# A nanobody against the strand and helix of a thioesterase

The nanobody covered a patch of fluoroacetyl-CoA thioesterase from Actinomycetes where an exposed β-strand runs beside a helix and the acidic loop that follows it. CDR2 lay along the strand, and CDR3 covered the helix end.

Target sequence: MVRISESAVHARSEWVVEPDDCASRWGNTGLEVLSTPAILGRMEKLCADALAGHLDDGEMTVGVEAVLHHRAPTPVGARVRYRVHADRVDRKIRFDFEVHDSAGTLVCDGTHLRAVIEVAGFQAKVSALAVR

Starting nanobody: DVQLVESGGGLVQPGGSLRLSCAASGFTISSYIMGWFRQAPGKEREFIGAIFKGFNYWFYAVSVKGRFTISRDNSKNTLYLQMNSLRPEDTAVYYCAASRSLRYVNSAYYAYWGQGTLVTVSS

Co-folded model of the target and the binder:
């Protein structure tokens, strides 16, 4: 069951960049900086977790769209902060996000769209696809 | 014998700061979602913010964004609420609470509650 929240959604997470977060994992050998896919993954999880607080049992969200502007490199060992917000929680939720390092540098920003689903119905739909 | 005990409440002038503590016993706060709520006289209990287990995620109500900060000290099994730029509308009894549910905004999903500490913001 979808619940519309009267308040905005705001969330933050913090991480230290690790070797597994780096561009070298994605074929950019020797490039030990925070990769765009790693930013996407941590940003998406933060948005999903932030929304979970506003949902009923039996509901979750799935990603629909992401736009990332990767603005600055971030080395292994650096601390990064993710911040996300959405003004309204509906059937589809558009987040704005920002990623900053400890010096205040804007590392990445953009938007992320998520859709609310009923878990049981979604699983049934997916199961029907797999039977084909 | 789970227990949560809030402390640090008191009278403070508008624009002032106050730090609340929430000492936990009978469980480890790092295993729970820890939340702060408040209840002003004649109003329903209001979600303020939460910190997830693992302490990498923070969630705040818009009414306190940028003014309040949740932190913890694992060695003392204690949760903190730093309140800055306090306003008269922040006057309330403040409660800490613990949950295993991702439904962190809804007070009904919190299994353990403290008795509360009064914060009064008045000149």
């Amino acid at each position: 069951m979808v619940r519309i929240s009267e308040s905005a959604v705001h969330a933050r997470s913090e991480w230290v960049v690790e070797p597994d977060d780096c561009a070298s994992r994605w074929g950019n050998t020797g490039l030990e900086v925070l990769s765009t896919p790693a930013i996407l993954g941590r940003m998406e999880k933060l948005c999903a977790d932030a929304l979970a607080g506003h949902l009923d049992d039996g509901e979750m969200t799935v990603g629909v769209e992401a736009v990332l502007h990767h603005r600055a490199p971030t080395p292994v060992g650096a601390r990064v902060r993710y911040r996300v917000h959405a003004d309204r929680v509906d059937r589809k939720i558009r987040f704005d996000f920002e990623v900053h390092d400890s010096a205040g540098t804007l590392v990445c920003d953009g938007t992320h769209l998520r859709a609310v689903i009923e878990v049981a119905g979604f699983q049934a739909k997916v199961s029907a696809l797999a039977v084909r | 014998d789970v227990q949560l005990v809030e402390s640090g409440g008191g009278l403070v002038q508008p624009g002032g700061s106050l730090r609340l503590s929430c000492a936990a016993s009978g469980f480890t706060i790092s295993s729970y979602i820890m939340g702060w709520f408040r209840q002003a006289p004649g109003k329903e209990r209001e979600f303020i913010g939460a910190i997830f287990k693992g302490f990498n995620y923070w969630f705040y109500a818009v009414s306190v964004k940028g003014r309040f900060t949740i932190s913890r000290d694992n060695s003392k099994n204690t949760l903190y609420l730093q309140m800055n730029s306090l306003r008269p509308e922040d006057t309330a009894v403040y409660y800490c609470a613990a949950s295993r549910s991702l439904r962190y905004v809804n007070s009904a999903y919190y299994a353990y509650w403290g008795q509360g500490t009064l914060v009064t913001v008045s000149s």

All structures and outcomes came from comparing computed models, not from measurement. Numbering is sequential along each chain and follows no antibody scheme.

## CDR3 and the helix end

The first mutant carried L102I in CDR3, where leucine rested against target A52 and made a backbone hydrogen bond with G53. The result was a predicted gain, making this the best design so far. Isoleucine touched target D49 and A52, without the G53 bond in this model. Its branching near the backbone may suit the loop's shape.

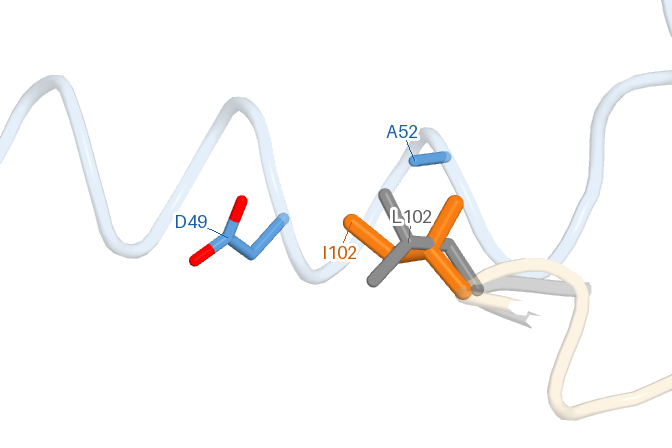
L102I beside target D49 and A52, with the old side chain gray, the new one orange and target residues blue. Only one of the repeated predictions is pictured each time, with dashes for its possible hydrogen bonds; only those that persist from model to model count as bonds in the text.

W58N+V105Y altered both loops. The CDR2 tryptophan lay across target R12, S13 and E14, pairing with the R12 backbone, while the CDR3 valine bonded to the backbone of target G53 and touched G53 and H54. A large predicted loss followed, and neither swap was kept. The mutant could not be placed reliably, so lost packing on the strand and crowding at the helix both remain possible causes.

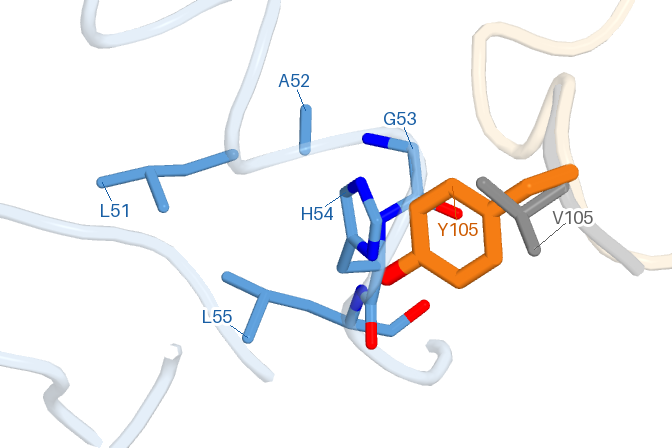
V105Y laid onto the earlier design's pose, near target A52, G53 and H54.

I102L+Y109H changed the isoleucine against target D49 and A52, along with a CDR3 tyrosine that touched and hydrogen-bonded to target D57. The pair was dropped after a predicted loss. Leucine resumed its original contacts, histidine only grazed D57, and framework V62 lost contact with target H10. Undoing the earlier gain probably contributed, and the histidine's share cannot be separated.

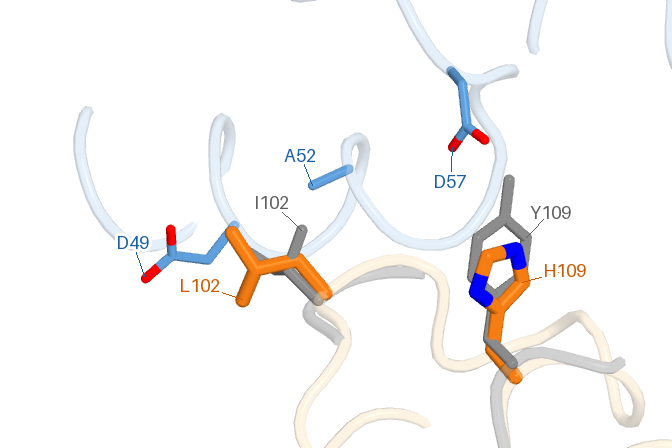
I102L+Y109H with target D49, A52 and D57.

## The strand edge and the acidic loop

In CDR2, N56G replaced an asparagine that leaned on target W15 and made two hydrogen bonds to the E14 backbone. This brought a predicted loss, so asparagine stayed. Glycine retained only the bond between backbones, and its flexibility may have loosened the pairing with the strand.

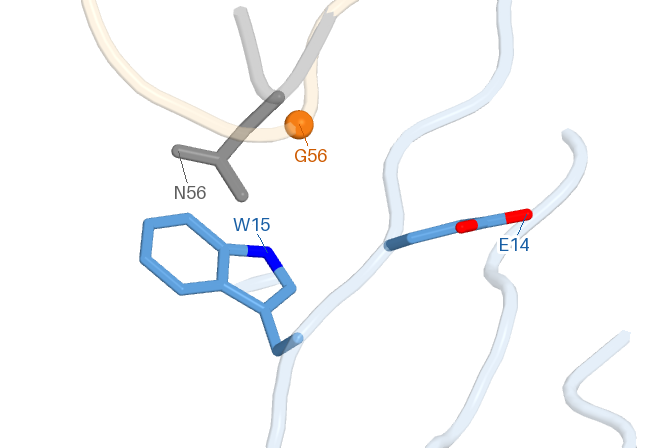
N56G beside target E14 and W15.

Y109K exchanged the CDR3 tyrosine that lay against target D57 and hydrogen-bonded to it. With a predicted gain, this mutant became the best design so far. Lysine formed a salt bridge with D57, suggesting that a positive charge suits this carboxylate better than a neutral hydroxyl does.

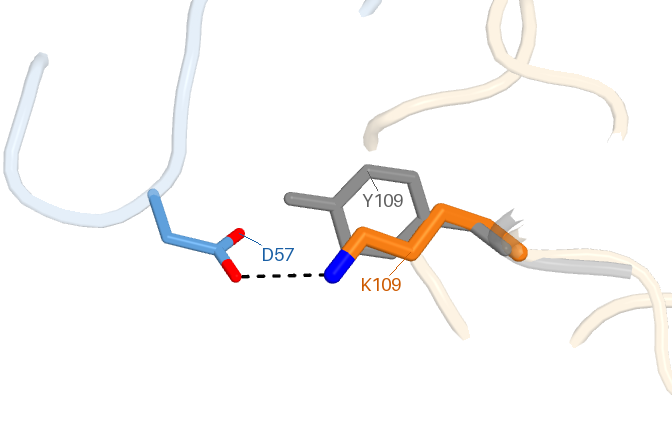
Y109K beside target D57.

N56Y returned to the asparagine contacting target E14 and W15. The prediction was essentially unchanged, and the swap was not adopted. Like glycine, tyrosine kept only the backbone bond to E14. Asparagine's extra contacts therefore seemed dispensable, which leaves flexibility as the likelier explanation for glycine's cost.

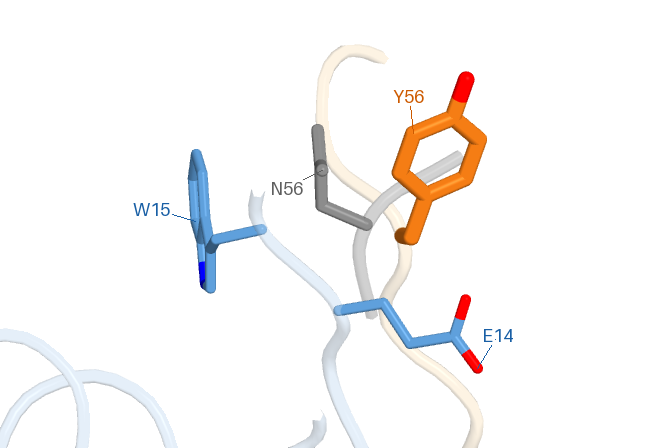
N56Y beside target E14 and W15.

W58D+R103V replaced the tryptophan over target R12 to E14 and a CDR3 arginine. That arginine hydrogen-bonded to the backbones of target A52, D56 and E59, rested on L55 and formed a salt bridge with D57. The predicted loss was large, and both swaps were discarded. No dependable binding arrangement emerged. Aspartate lacks the broad ring and valine lacks the reach and charge, so either could have been responsible.

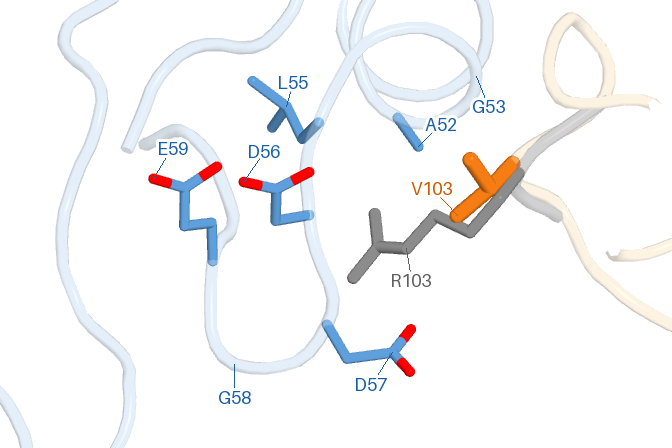
R103V laid onto the earlier design's pose, near target A52, L55, D56, D57 and E59.

N56Y+R103F changed the same arginine in the target's acidic loop, together with the asparagine beside target E14 and W15. It too gave a large predicted loss and was set aside, with its placement uncertain. Since N56Y alone had been neutral, R103F was the likely cause: a phenyl ring offers neither hydrogen bond donors nor charge.

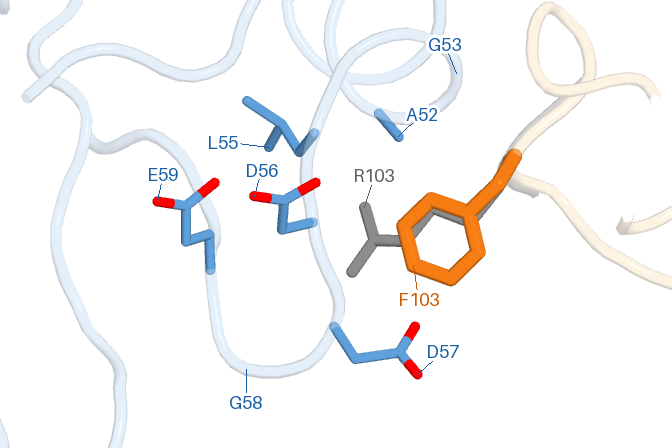
R103F near target A52, L55, D56, D57 and E59.

## CDR2 between strand and helix

Y57D replaced the binder tyrosine nestled against target S13, W15 and L46. The mutant suffered a large predicted loss and went no further. Its contacts could not be modelled with confidence, but a carboxylate would plausibly be unwelcome in this partly hydrophobic spot near target D49.

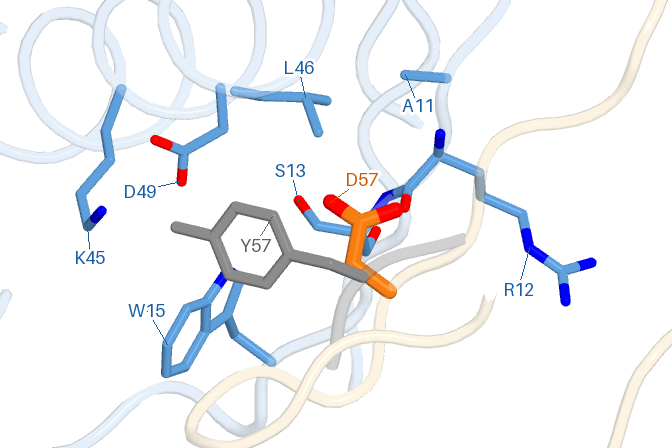
Y57D laid onto the earlier design's pose, near target S13, W15, L46 and D49.

W58R changed only the tryptophan spanning target R12, S13 and E14. A predicted loss left tryptophan in place. Arginine preserved the backbone bond to R12 but not the side-chain packing, although binder F59 picked up a contact with target L46. The flat indole apparently supplied something that backbone pairing alone could not.

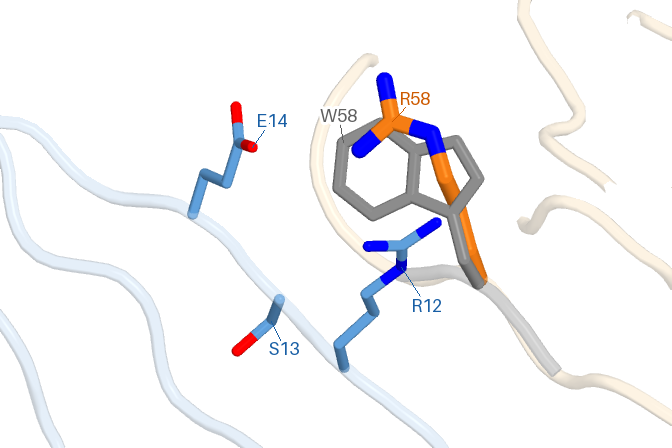
W58R beside target R12, S13 and E14.

F55G+Y57V combined swaps at a CDR2 phenylalanine with no lasting target contact and at the tyrosine against target S13, W15 and L46. Together they produced a predicted gain, and both entered the best design so far. Glycine also stayed out of steady contact, and valine merely brushed target R12, S13 and L46. These contacts do not explain the gain, and neither swap can take the credit alone.

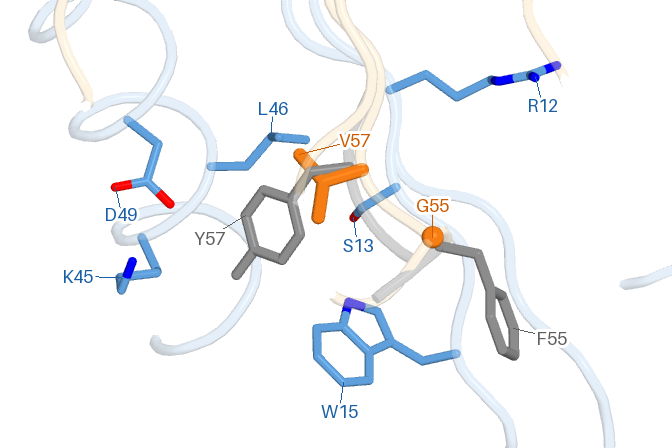
F55G+Y57V with target R12, S13, W15 and L46.

## The helix face and the neighbouring strand

F52Y added a hydroxyl to the CDR2 ring lying against target D49. It made no appreciable predicted difference, and phenylalanine was retained. Tyrosine met D49 in the same way, so the hydroxyl seemed to add little.

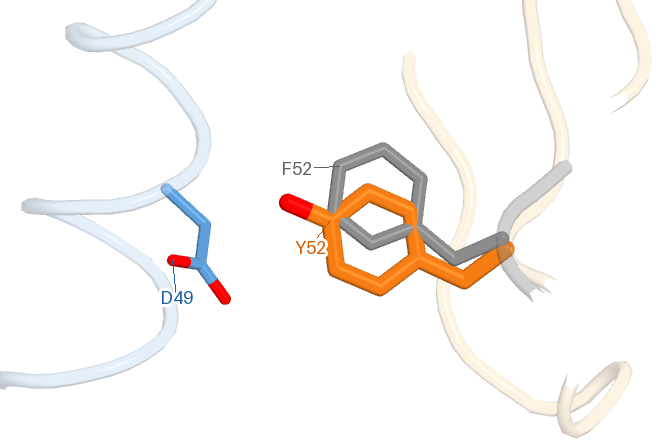
F52Y beside target D49.

N56P+W58I altered both binder residues paired with the strand: the asparagine at target E14 and W15, and the tryptophan over R12 to E14. A large predicted loss ruled the pair out. Proline touched E14 and W15 but made neither hydrogen bond, isoleucine kept only the R12 backbone bond, and binder V57 settled against target S13. Proline has no backbone NH to donate, so broken pairing probably compounded the missing indole, though the two effects were not separated.

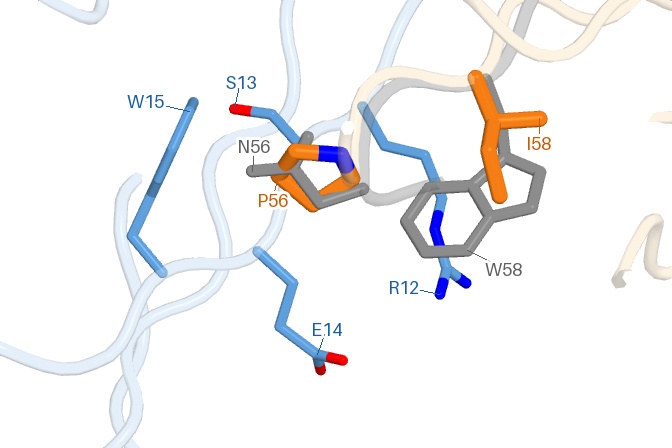
N56P+W58I along target R12, S13, E14 and W15.

F52V put a smaller side chain in place of the binder's ring against target D49. The prediction held level, and the best design so far stood. Valine had no persistent target contact, while binder V57 again met target S13. The ring's contact with D49 thus appeared to matter little.

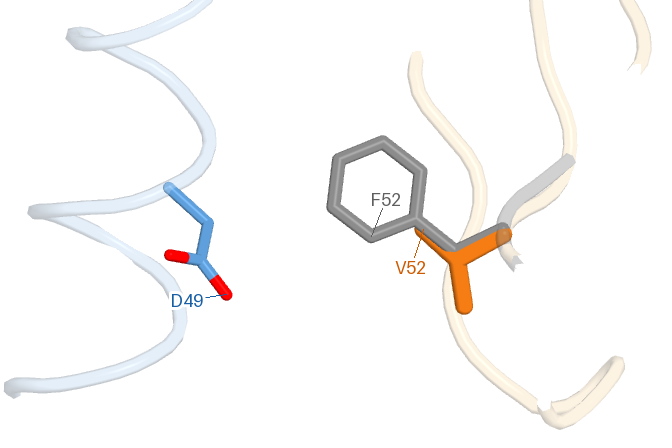
F52V beside target D49.

I102V shortened the CDR3 isoleucine, which in the best design so far touched target A52 and made the backbone bond to G53. Neither a gain nor a loss was predicted, and isoleucine stayed. Valine kept both contacts. It shares isoleucine's β-branching, which may matter more here than the D49 contact seen earlier.

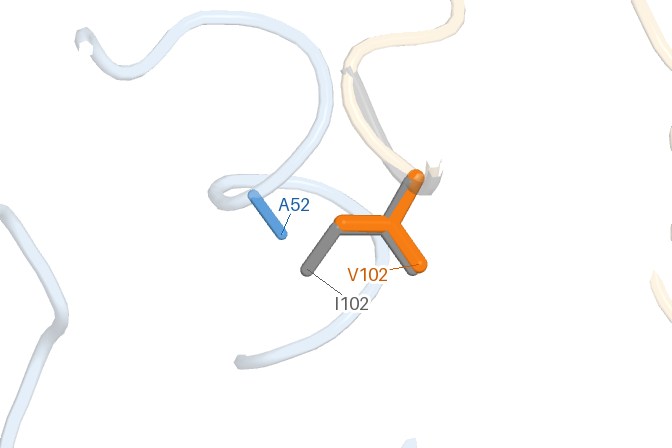
I102V beside target A52.

## The whole interface

The best design overall carried F55G+Y57V+L102I+Y109K. It showed a large predicted gain over the start, and its interface was modelled with confidence.

Final nanobody: DVQLVESGGGLVQPGGSLRLSCAASGFTISSYIMGWFRQAPGKEREFIGAIFKGGNVWFYAVSVKGRFTISRDNSKNTLYLQMNSLRPEDTAVYYCAASRSIRYVNSAKYAYWGQGTLVTVSS

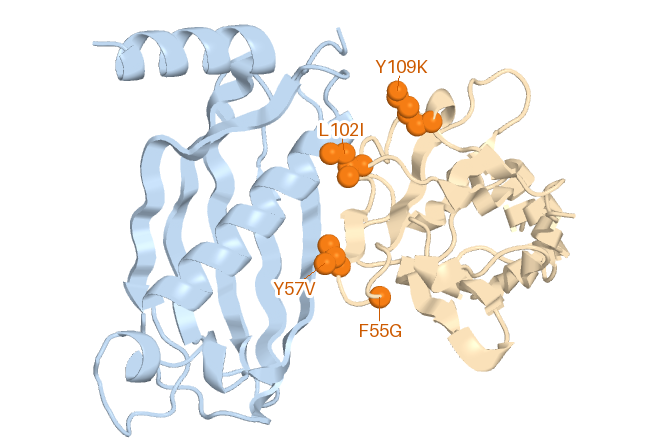
The final complex, with the target pale blue, the binder pale orange and side chains that differ from the start as orange spheres.

Along the strand, the predictions favor backbone pairing from binder positions 56 and 58 to target E14 and R12. Tryptophan is preferred at 58, and either asparagine or tyrosine serves at 56. At the acidic loop they favor positive side chains, with binder R103 bonding to the target backbone and joining K109 at target D57.

Against the helix, they favor isoleucine or valine at binder 102, while binder 52 is permissive. Binder F59, Y104 and V105 also cover this surface, though none was varied alone. Binder 57 can be a small hydrophobic residue, at least alongside glycine at 55. The predictions argue against aspartate at binder 57, glycine and probably proline at 56, and giving up W58 or R103.